User: The target is a DUF2934 domain-containing protein from Chromatiaceae, possibly just one domain of it: MNVDPNDSPTPEQRHEMIEIAAYYLAECRGFSSEEAESDWFAAERVIDALIAERRLDRSMERERRSVAIRNALVIQES
The starting antibody Fv is: VH: QVQLVQSGAEVKKPGASVKVSCKASGYNTDPYAISWVRQAPGQGIEWMGWIAHYSGKTNYAQKVQGRVTMTTDRSTSTAYMDLRSLRSDDTAVYYCARSAAYSFLDISIVTGFDVWGQGTTVTVSS VL: DVVMTQSPLSLPVTLGQPASISCRSSQSFVHSRSKARFNWFQQRPGQSPRRLIYKVSDRSSGVPDRFSGSGSGTDFTLKISRVEAEDVGFYYCMQMLQEPFTFGGGTKVEIK

Predicted complex (target, then binder):
Amino acid sequence: MNVDPNDSPTPEQRHEMIEIAAYYLAECRGFSSEEAESDWFAAERVIDALIAERRLDRSMERERRSVAIRNALVIQES
Amino acid sequence: QVQLVQSGAEVKKPGASVKVSCKASGYNTDPYAISWVRQAPGQGIEWMGWIAHYSGKTNYAQKVQGRVTMTTDRSTSTAYMDLRSLRSDDTAVYYCARSAAYSFLDISIVTGFDVWGQGTTVTVSS
Amino acid sequence: DVVMTQSPLSLPVTLGQPASISCRSSQSFVHSRSKARFNWFQQRPGQSPRRLIYKVSDRSSGVPDRFSGSGSGTDFTLKISRVEAEDVGFYYCMQMLQEPFTFGGGTKVEIK
């Protein structure tokens, strides 16, 4: 086992993960700037929940993070 | 109040550089970029580029590529636009504007322009 | 580059009368979500630009309901239902479909 499930993302990694989540939320609305702050807040909530659940970590490969984030957002929108 | 406040007017000679500041207040800058545009006397508006406030990622218009550097200072919520090798046709009012910046891997989407600075007049004359 | 062509370049109007400004894009806004890539701006004399309309037809906060936007594809229109003295200035359309972001050449609205 080479992966430490307790290895929390750095502040820079967390910011990137929130950007990814915000991108997916904004894509549904066609990238309107009017929802930028609300999309960011929603993205922060999702990302911080995934980190707390150890479903996102410092070592996770970039494309796998994107898929995990998208899947989490689809569940919330339903 | 969401506000962008720019530095004061500048008079420069050809070949010099100018650095314009844009201080943001009243909002969380982390999800946003600052876009820079300019408006020459009697002319339309020309986009110069943007900088993402948190990451410092930039994208410059090809016309100014190589002469412009955009930076941010997160501690003061201030963006800067430094234009070098000034020419007389760089005489313009320079504006900063708030943009939402969405990044996904190598893709960046910039939208908005909902809040504008007051403008900074830069005059380049011999 | 995407070219945004505005007409008219100068629009003298009588106070209280309607005004209409056209903007044509060299690239079509075909996807429904591309509407977020089209805005209108007002620049009053001596002031910085102010966003009036986003997403083709949505008014920005504080913009009076006499301003309306419409259009699709390549053709977009800004209307002022009753021009007031404070509406004097330049109006610009803008595309954000692709970089470099480009503005129309502007339309000067003035009271005759």
Where does it sit?

Advisor: Across a mostly helical surface and the target's G30–S32 loop. CDR-H3 meets target Y23, F31 and their neighbours, CDR-H1 reaches W40, and VL lies beside G30 and E34. Numbering is sequential along each chain. All structures and binding outcomes here are computed, not measured.

User: VH N28 grazes target E37 and W40, while VH L105 rests against target R62 and hydrogen-bonds to it through the backbone. Is N28G with L105I affinity-enhancing, affinity-reducing or neutral?

Advisor: Strongly affinity-reducing, by prediction, so the start remains the incumbent. No reliable complex emerges. Glycine may loosen CDR-H1, or isoleucine's branch may strain CDR-H3; the pairing hides which.

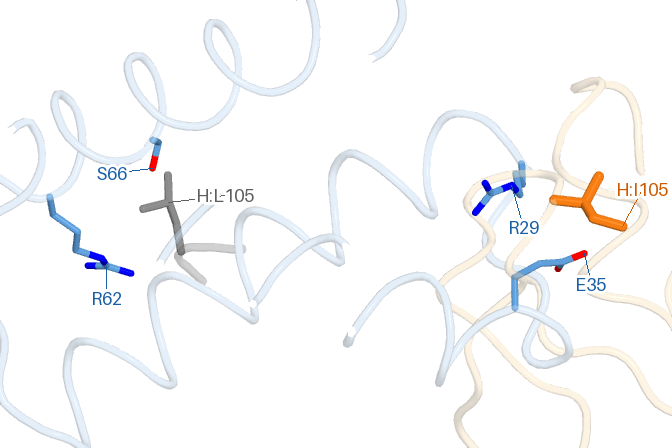
VH L105I, overlaid on the earlier pose near target R62 and S66, with old side chains gray, new ones orange and target residues blue. Each close-up shows one of several predicted models, with close polar atoms joined by dashes; some don't hold up in repeat predictions, and the text doesn't count them.

User: VH Y102 contacts target Y23, A26 and F31 and hydrogen-bonds to the S32 backbone. VH F104 contacts target I20, Y23, Y24 and S66. What does Y102L with F104L do?

Advisor: It severely impairs predicted binding, leaving the placement uncertain. Leucines are hydrophobic, but probably replace these broad rings poorly. Neither mutation can be blamed individually.

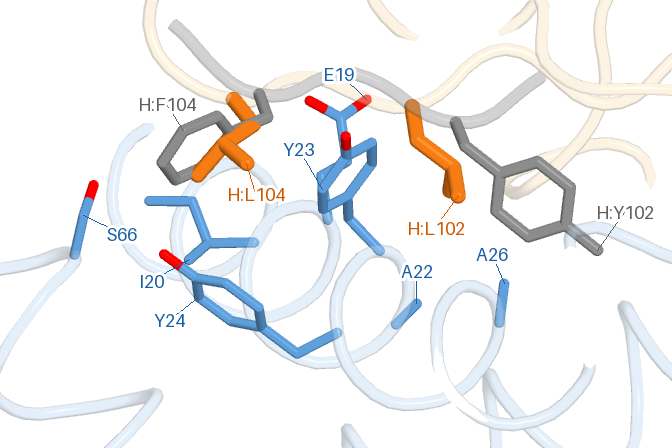
VH Y102L and F104L near target I20, Y23, Y24 and A26.

User: Does VH Y102T alone, at that same patch, improve complementarity?

Advisor: No, modelled binding worsens sharply, with no dependable pose. Threonine has a hydroxyl but is much shorter, suggesting that this position needs tyrosine's reach and flat ring.

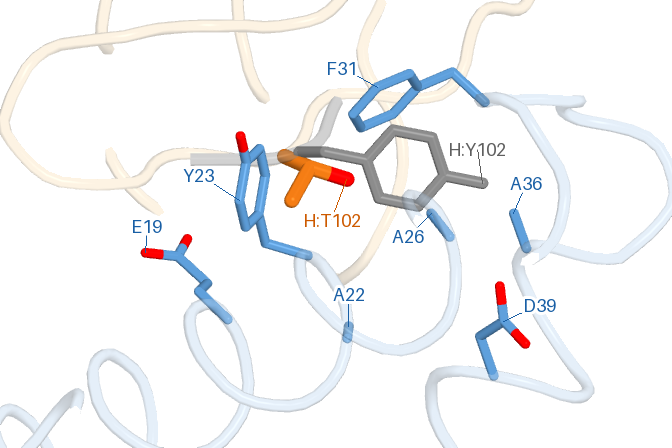
VH Y102T among target Y23, A26, F31 and D39.

User: VH T111, in CDR-H3, touches target F31. True or false: T111N binds less well than the incumbent.

Advisor: True, far less well in the prediction, which finds no convincing arrangement. A polar amide may suit this aromatic neighbour less than threonine's compact, methyl-bearing branch.

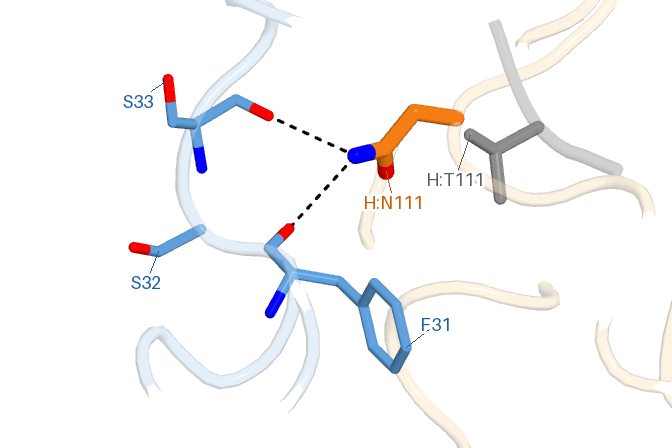
VH T111N beside target F31, S32 and S33.

User: In CDR-H3, VH D106 brushes target R62 and VH S108 has no consistent contact. Does D106T with S108Y give better affinity?

Advisor: Yes, better predicted affinity, and this becomes the incumbent. Neither new residue holds onto the target. Instead, VH Y102 gains contact with target A22 and a hydrogen bond to D39, and VH D30 meets target W40. One or both mutations may reshape the loop favorably.

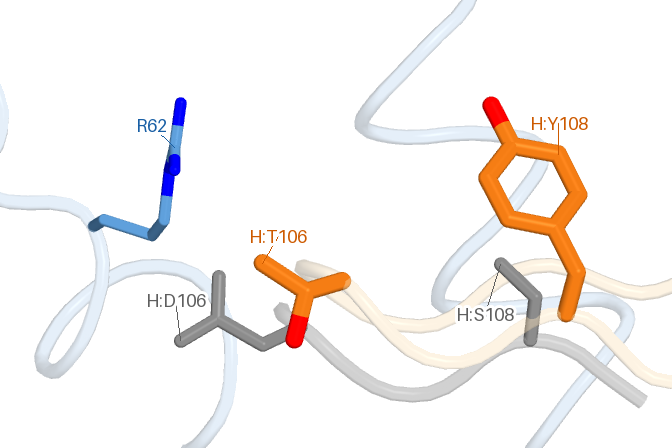
VH D106T and S108Y with target R62.

User: VH F104 still lies against target I20, Y23, Y24 and S66. If F104V were built, would it beat the incumbent?

Advisor: Probably not; it is predicted to fall short. Valine keeps those contacts except S66, and VH Y102 loses target A22 and D39. In this design, the ring may help seat the surrounding loop.

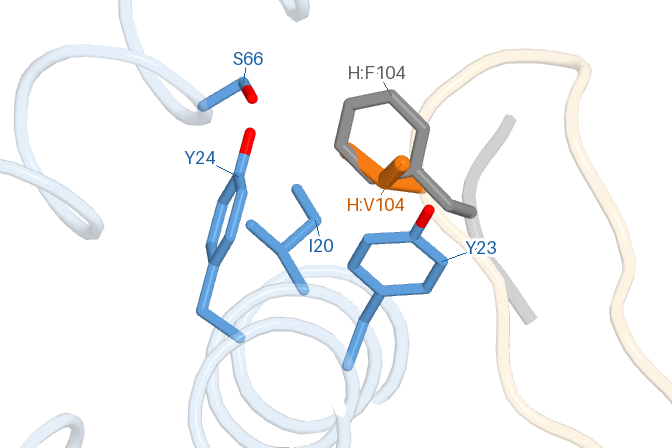
VH F104V facing target I20, Y23, Y24 and S66.

User: VL framework residue Y54 touches target E34, and VL K55, in CDR-L2, skims target S32 and E35. How would you classify Y54K with K55R?

Advisor: Affinity-reducing, as modelled. VL K54 forms a salt bridge with target E34, and VL R55 with E35. However, R55 also approaches the positive target R29, and VL R51 loses its hydrogen bond to target S33. Those costs may outweigh the new charge pairs.

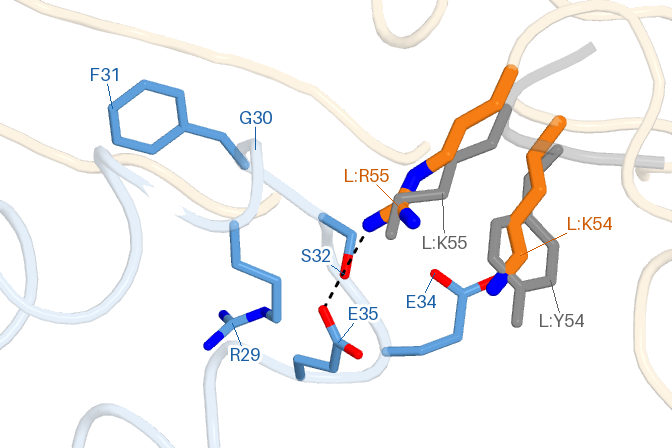
VL Y54K and K55R near target R29, E34 and E35.

User: In the incumbent, VH T111 leans on target S32. Explain what T111Y does.

Advisor: It greatly impairs computed binding. Tyrosine reaches target F31, S32, S33 and A36, but VH A100 loses target S33, and VH D30 loses target H15 and W40. The bulky ring probably pushes other parts of the binder out of place.

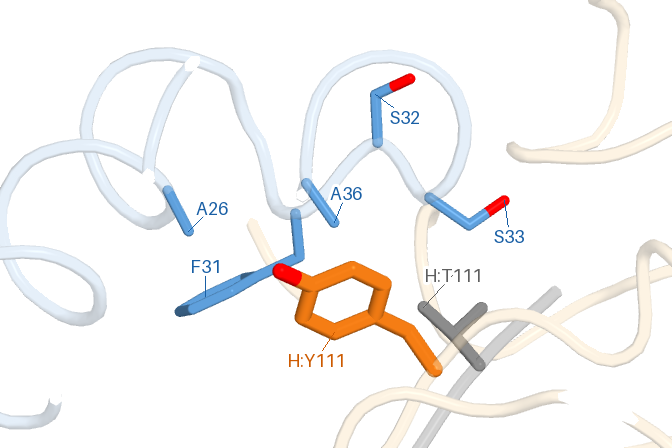
VH T111Y against target F31, S32, S33 and A36.

User: VH Y32, in CDR-H1, covers target A36 and E37, and VL Y54 meets target E34. Does VH Y32W with VL Y54V improve the fit?

Advisor: No, predicted binding is about unchanged, so the incumbent stays. Both replacements keep those partners. VH Y54 and VL R37 gain hydrogen bonds to the target backbone, while VH D30 loses target W40 and VH Y102 no longer nestles against target D39. Gains and losses may cancel.

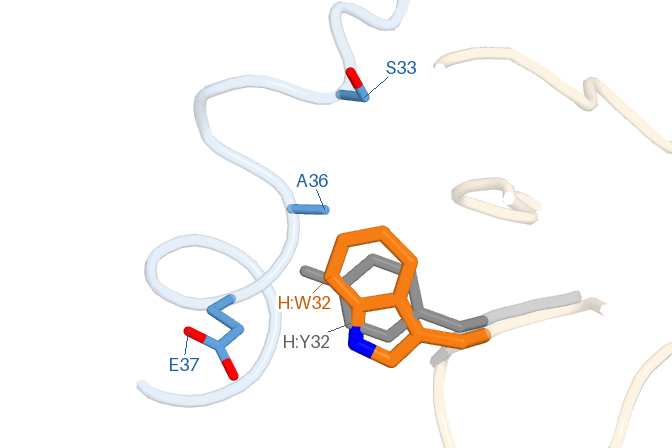
VH Y32W beside target A36 and E37.

User: VH D114 sits near the like-charged target E34, and VL R33, in CDR-L1, touches target G30. True or false: VH D114N with VL R33Q binds less well.

Advisor: True, according to the prediction. The neutral N114 only grazes target E34, and Q33 shifts to target F31. VH Y102 loses target A22 and D39, which may cost more than removing the repulsion gains. Either mutation could be responsible.

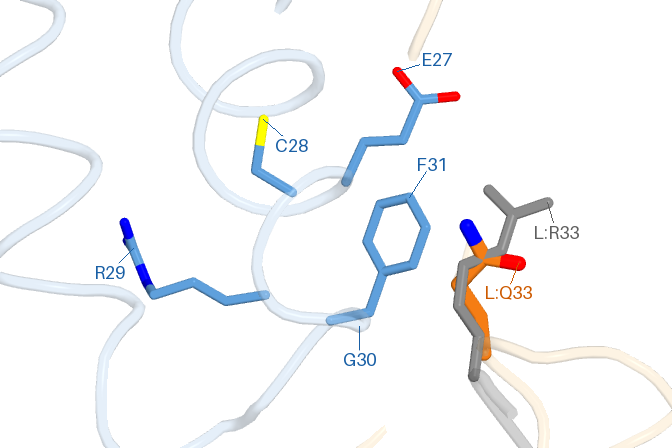
VL R33Q by target E27, C28, G30 and F31.

User: VH Y32 lies over target A36 and E37, and VH G112, in CDR-H3, just reaches target S33. Does Y32V with G112R raise affinity?

Advisor: No, expected affinity is much poorer, and no trustworthy pose forms. Valine may cover too little surface, or arginine may not fit where glycine does.

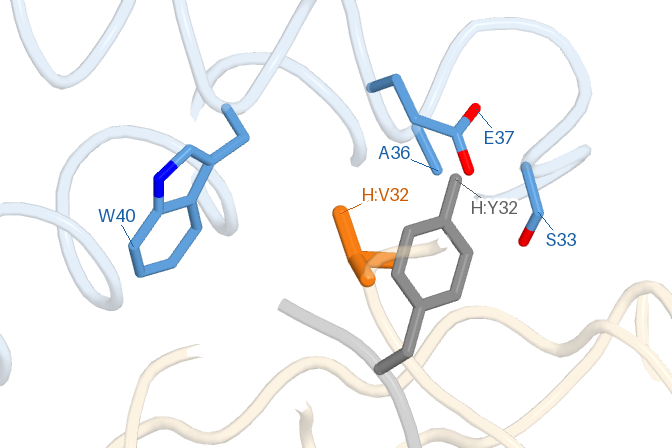
VH Y32V near target A36, E37 and W40.

User: VL A36, in CDR-L1, lightly touches target G30 and F31. Would VL A36L win if combined with VH Y32D, again replacing the ring over target A36 and E37?

Advisor: Probably not; it falls far short in the prediction, without a credible placement. Aspartate could repel target E37, and leucine could crowd the target loop. Their effects cannot be separated.

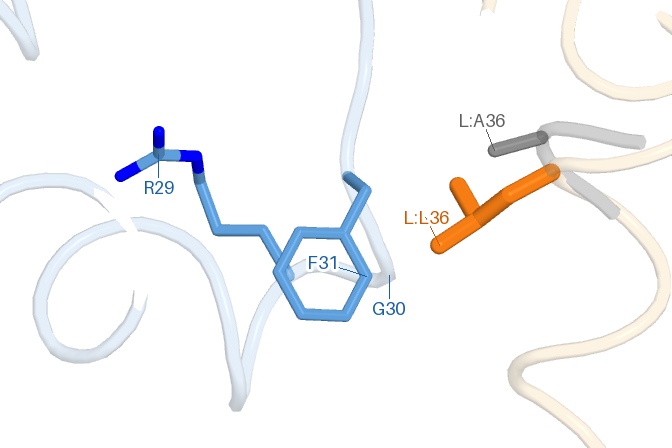
VL A36L, overlaid on the earlier pose near target G30 and F31.

User: VH I109, in CDR-H3, presses against target F31. Is I109D enhancing, reducing or neutral?

Advisor: Strongly reducing for predicted affinity. Aspartate keeps no lasting contact, VH Y102 loses target D39, and VH F104 loses target S66. A charged group likely makes a poor cover for the hydrophobic ring of F31.

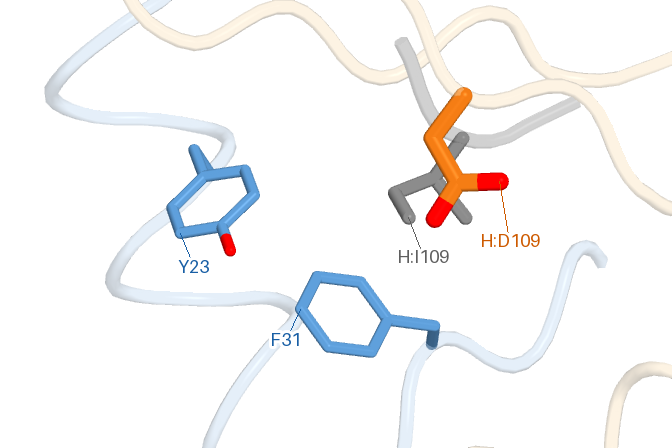
VH I109D with target Y23 and F31.

User: VH T111 contacts target S32, while VL S60, in CDR-L2, has no regular partner. What does VH T111I with VL S60V do?

Advisor: It enhances predicted binding and becomes the incumbent. I111 spans target F31, S32 and S33, while V60 stays unengaged. VL R33 gains a hydrogen bond to the target C28 backbone, and VH D114 is no longer close to target E34. Isoleucine plausibly preserves threonine's branching and adds nonpolar surface without tyrosine's bulk, though S60V may contribute.

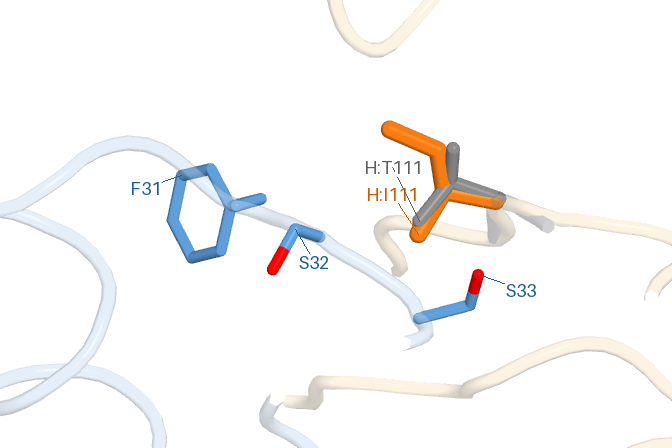
VH T111I against target F31, S32 and S33.

User: VL R33 now touches target C28 and G30 and hydrogen-bonds to the E27 and C28 backbone. VH F104 retains target I20, Y23, Y24 and S66. Does VH F104A with VL R33N improve complementarity?

Advisor: No, modelled binding is about the same, and the incumbent stands. A104 keeps only target Y23, and N33 disengages. VH L105 picks up target I20 and VH I107 reaches Y23, perhaps compensating. So the F104 ring is not always needed, although the different background and second mutation complicate comparison with F104V.

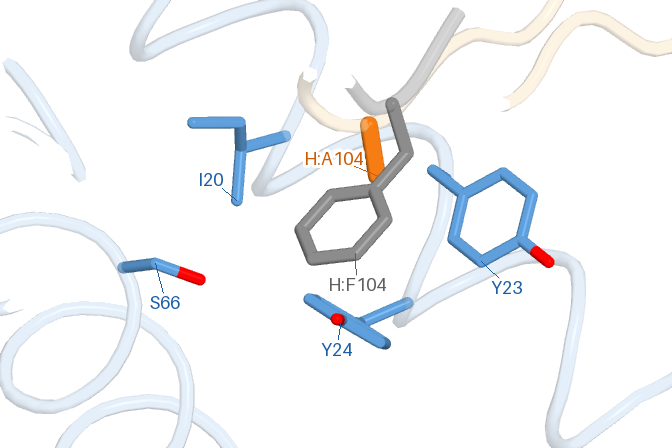
VH F104A facing target I20, Y23, Y24 and S66.

User: VH A101, in CDR-H3, has no persistent contact with the target. True or false: A101Y binds less well than the incumbent.

Advisor: False; it is predicted to bind better and takes over. Tyrosine only brushes target E19, but VH Y54 gains a hydrogen bond to the target P11 backbone and VH I107 meets target Y23. The benefit may be indirect, through how the loops settle.

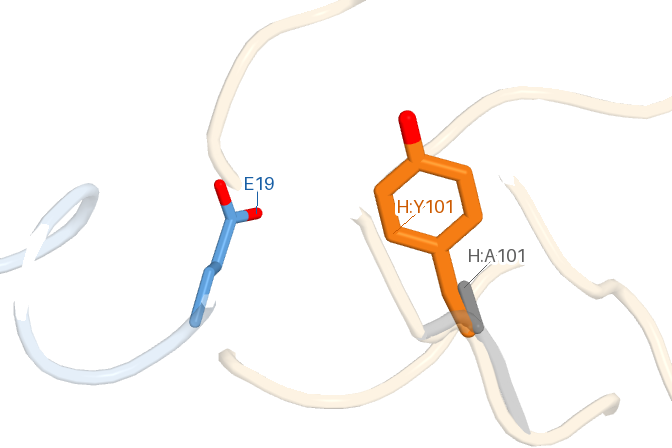
VH A101Y near target E19.

User: Which design is best overall?

Advisor: The one carrying VH A101Y, D106T, S108Y and T111I with VL S60V. Its modelled interface is confident, and its predicted binding is far better than the start's.

Its sequence is: VH: QVQLVQSGAEVKKPGASVKVSCKASGYNTDPYAISWVRQAPGQGIEWMGWIAHYSGKTNYAQKVQGRVTMTTDRSTSTAYMDLRSLRSDDTAVYYCARSAYYSFLTIYIVIGFDVWGQGTTVTVSS VL: DVVMTQSPLSLPVTLGQPASISCRSSQSFVHSRSKARFNWFQQRPGQSPRRLIYKVSDRVSGVPDRFSGSGSGTDFTLKISRVEAEDVGFYYCMQMLQEPFTFGGGTKVEIK

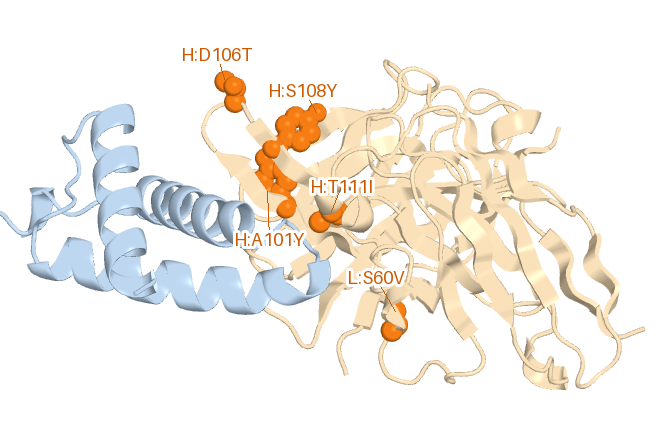
The final complex, with the target pale blue, the binder pale orange and side chains differing from the start as orange spheres.

User: What does this target want from a binder?

Advisor: The predictions favor tyrosine at VH 102, lying against target A22, Y23, A26 and F31 and hydrogen-bonding to D39 and the S32 backbone. They favor a hydrophobic residue at VH 109 over target F31, and a compact, branched one at VH 111. VH 32 seems to prefer an aromatic over target A36, though that evidence comes from paired mutations. Phenylalanine at VH 104 beats valine, but neighbours may be able to cover for it.

Around this core, VH D30 and P31 meet target W40, VL R51 pairs with target E34, and VL R33 bonds to the target backbone, apparently dispensably. Tyrosine at VH 101 and the VH T106/Y108 pair seem to help with little direct contact.

The predictions argue against shortening VH 102, putting aspartate at VH 109, or placing an amide or large ring at VH 111. Extra salt bridges or contacts are not expected to help if they unsettle the existing interface.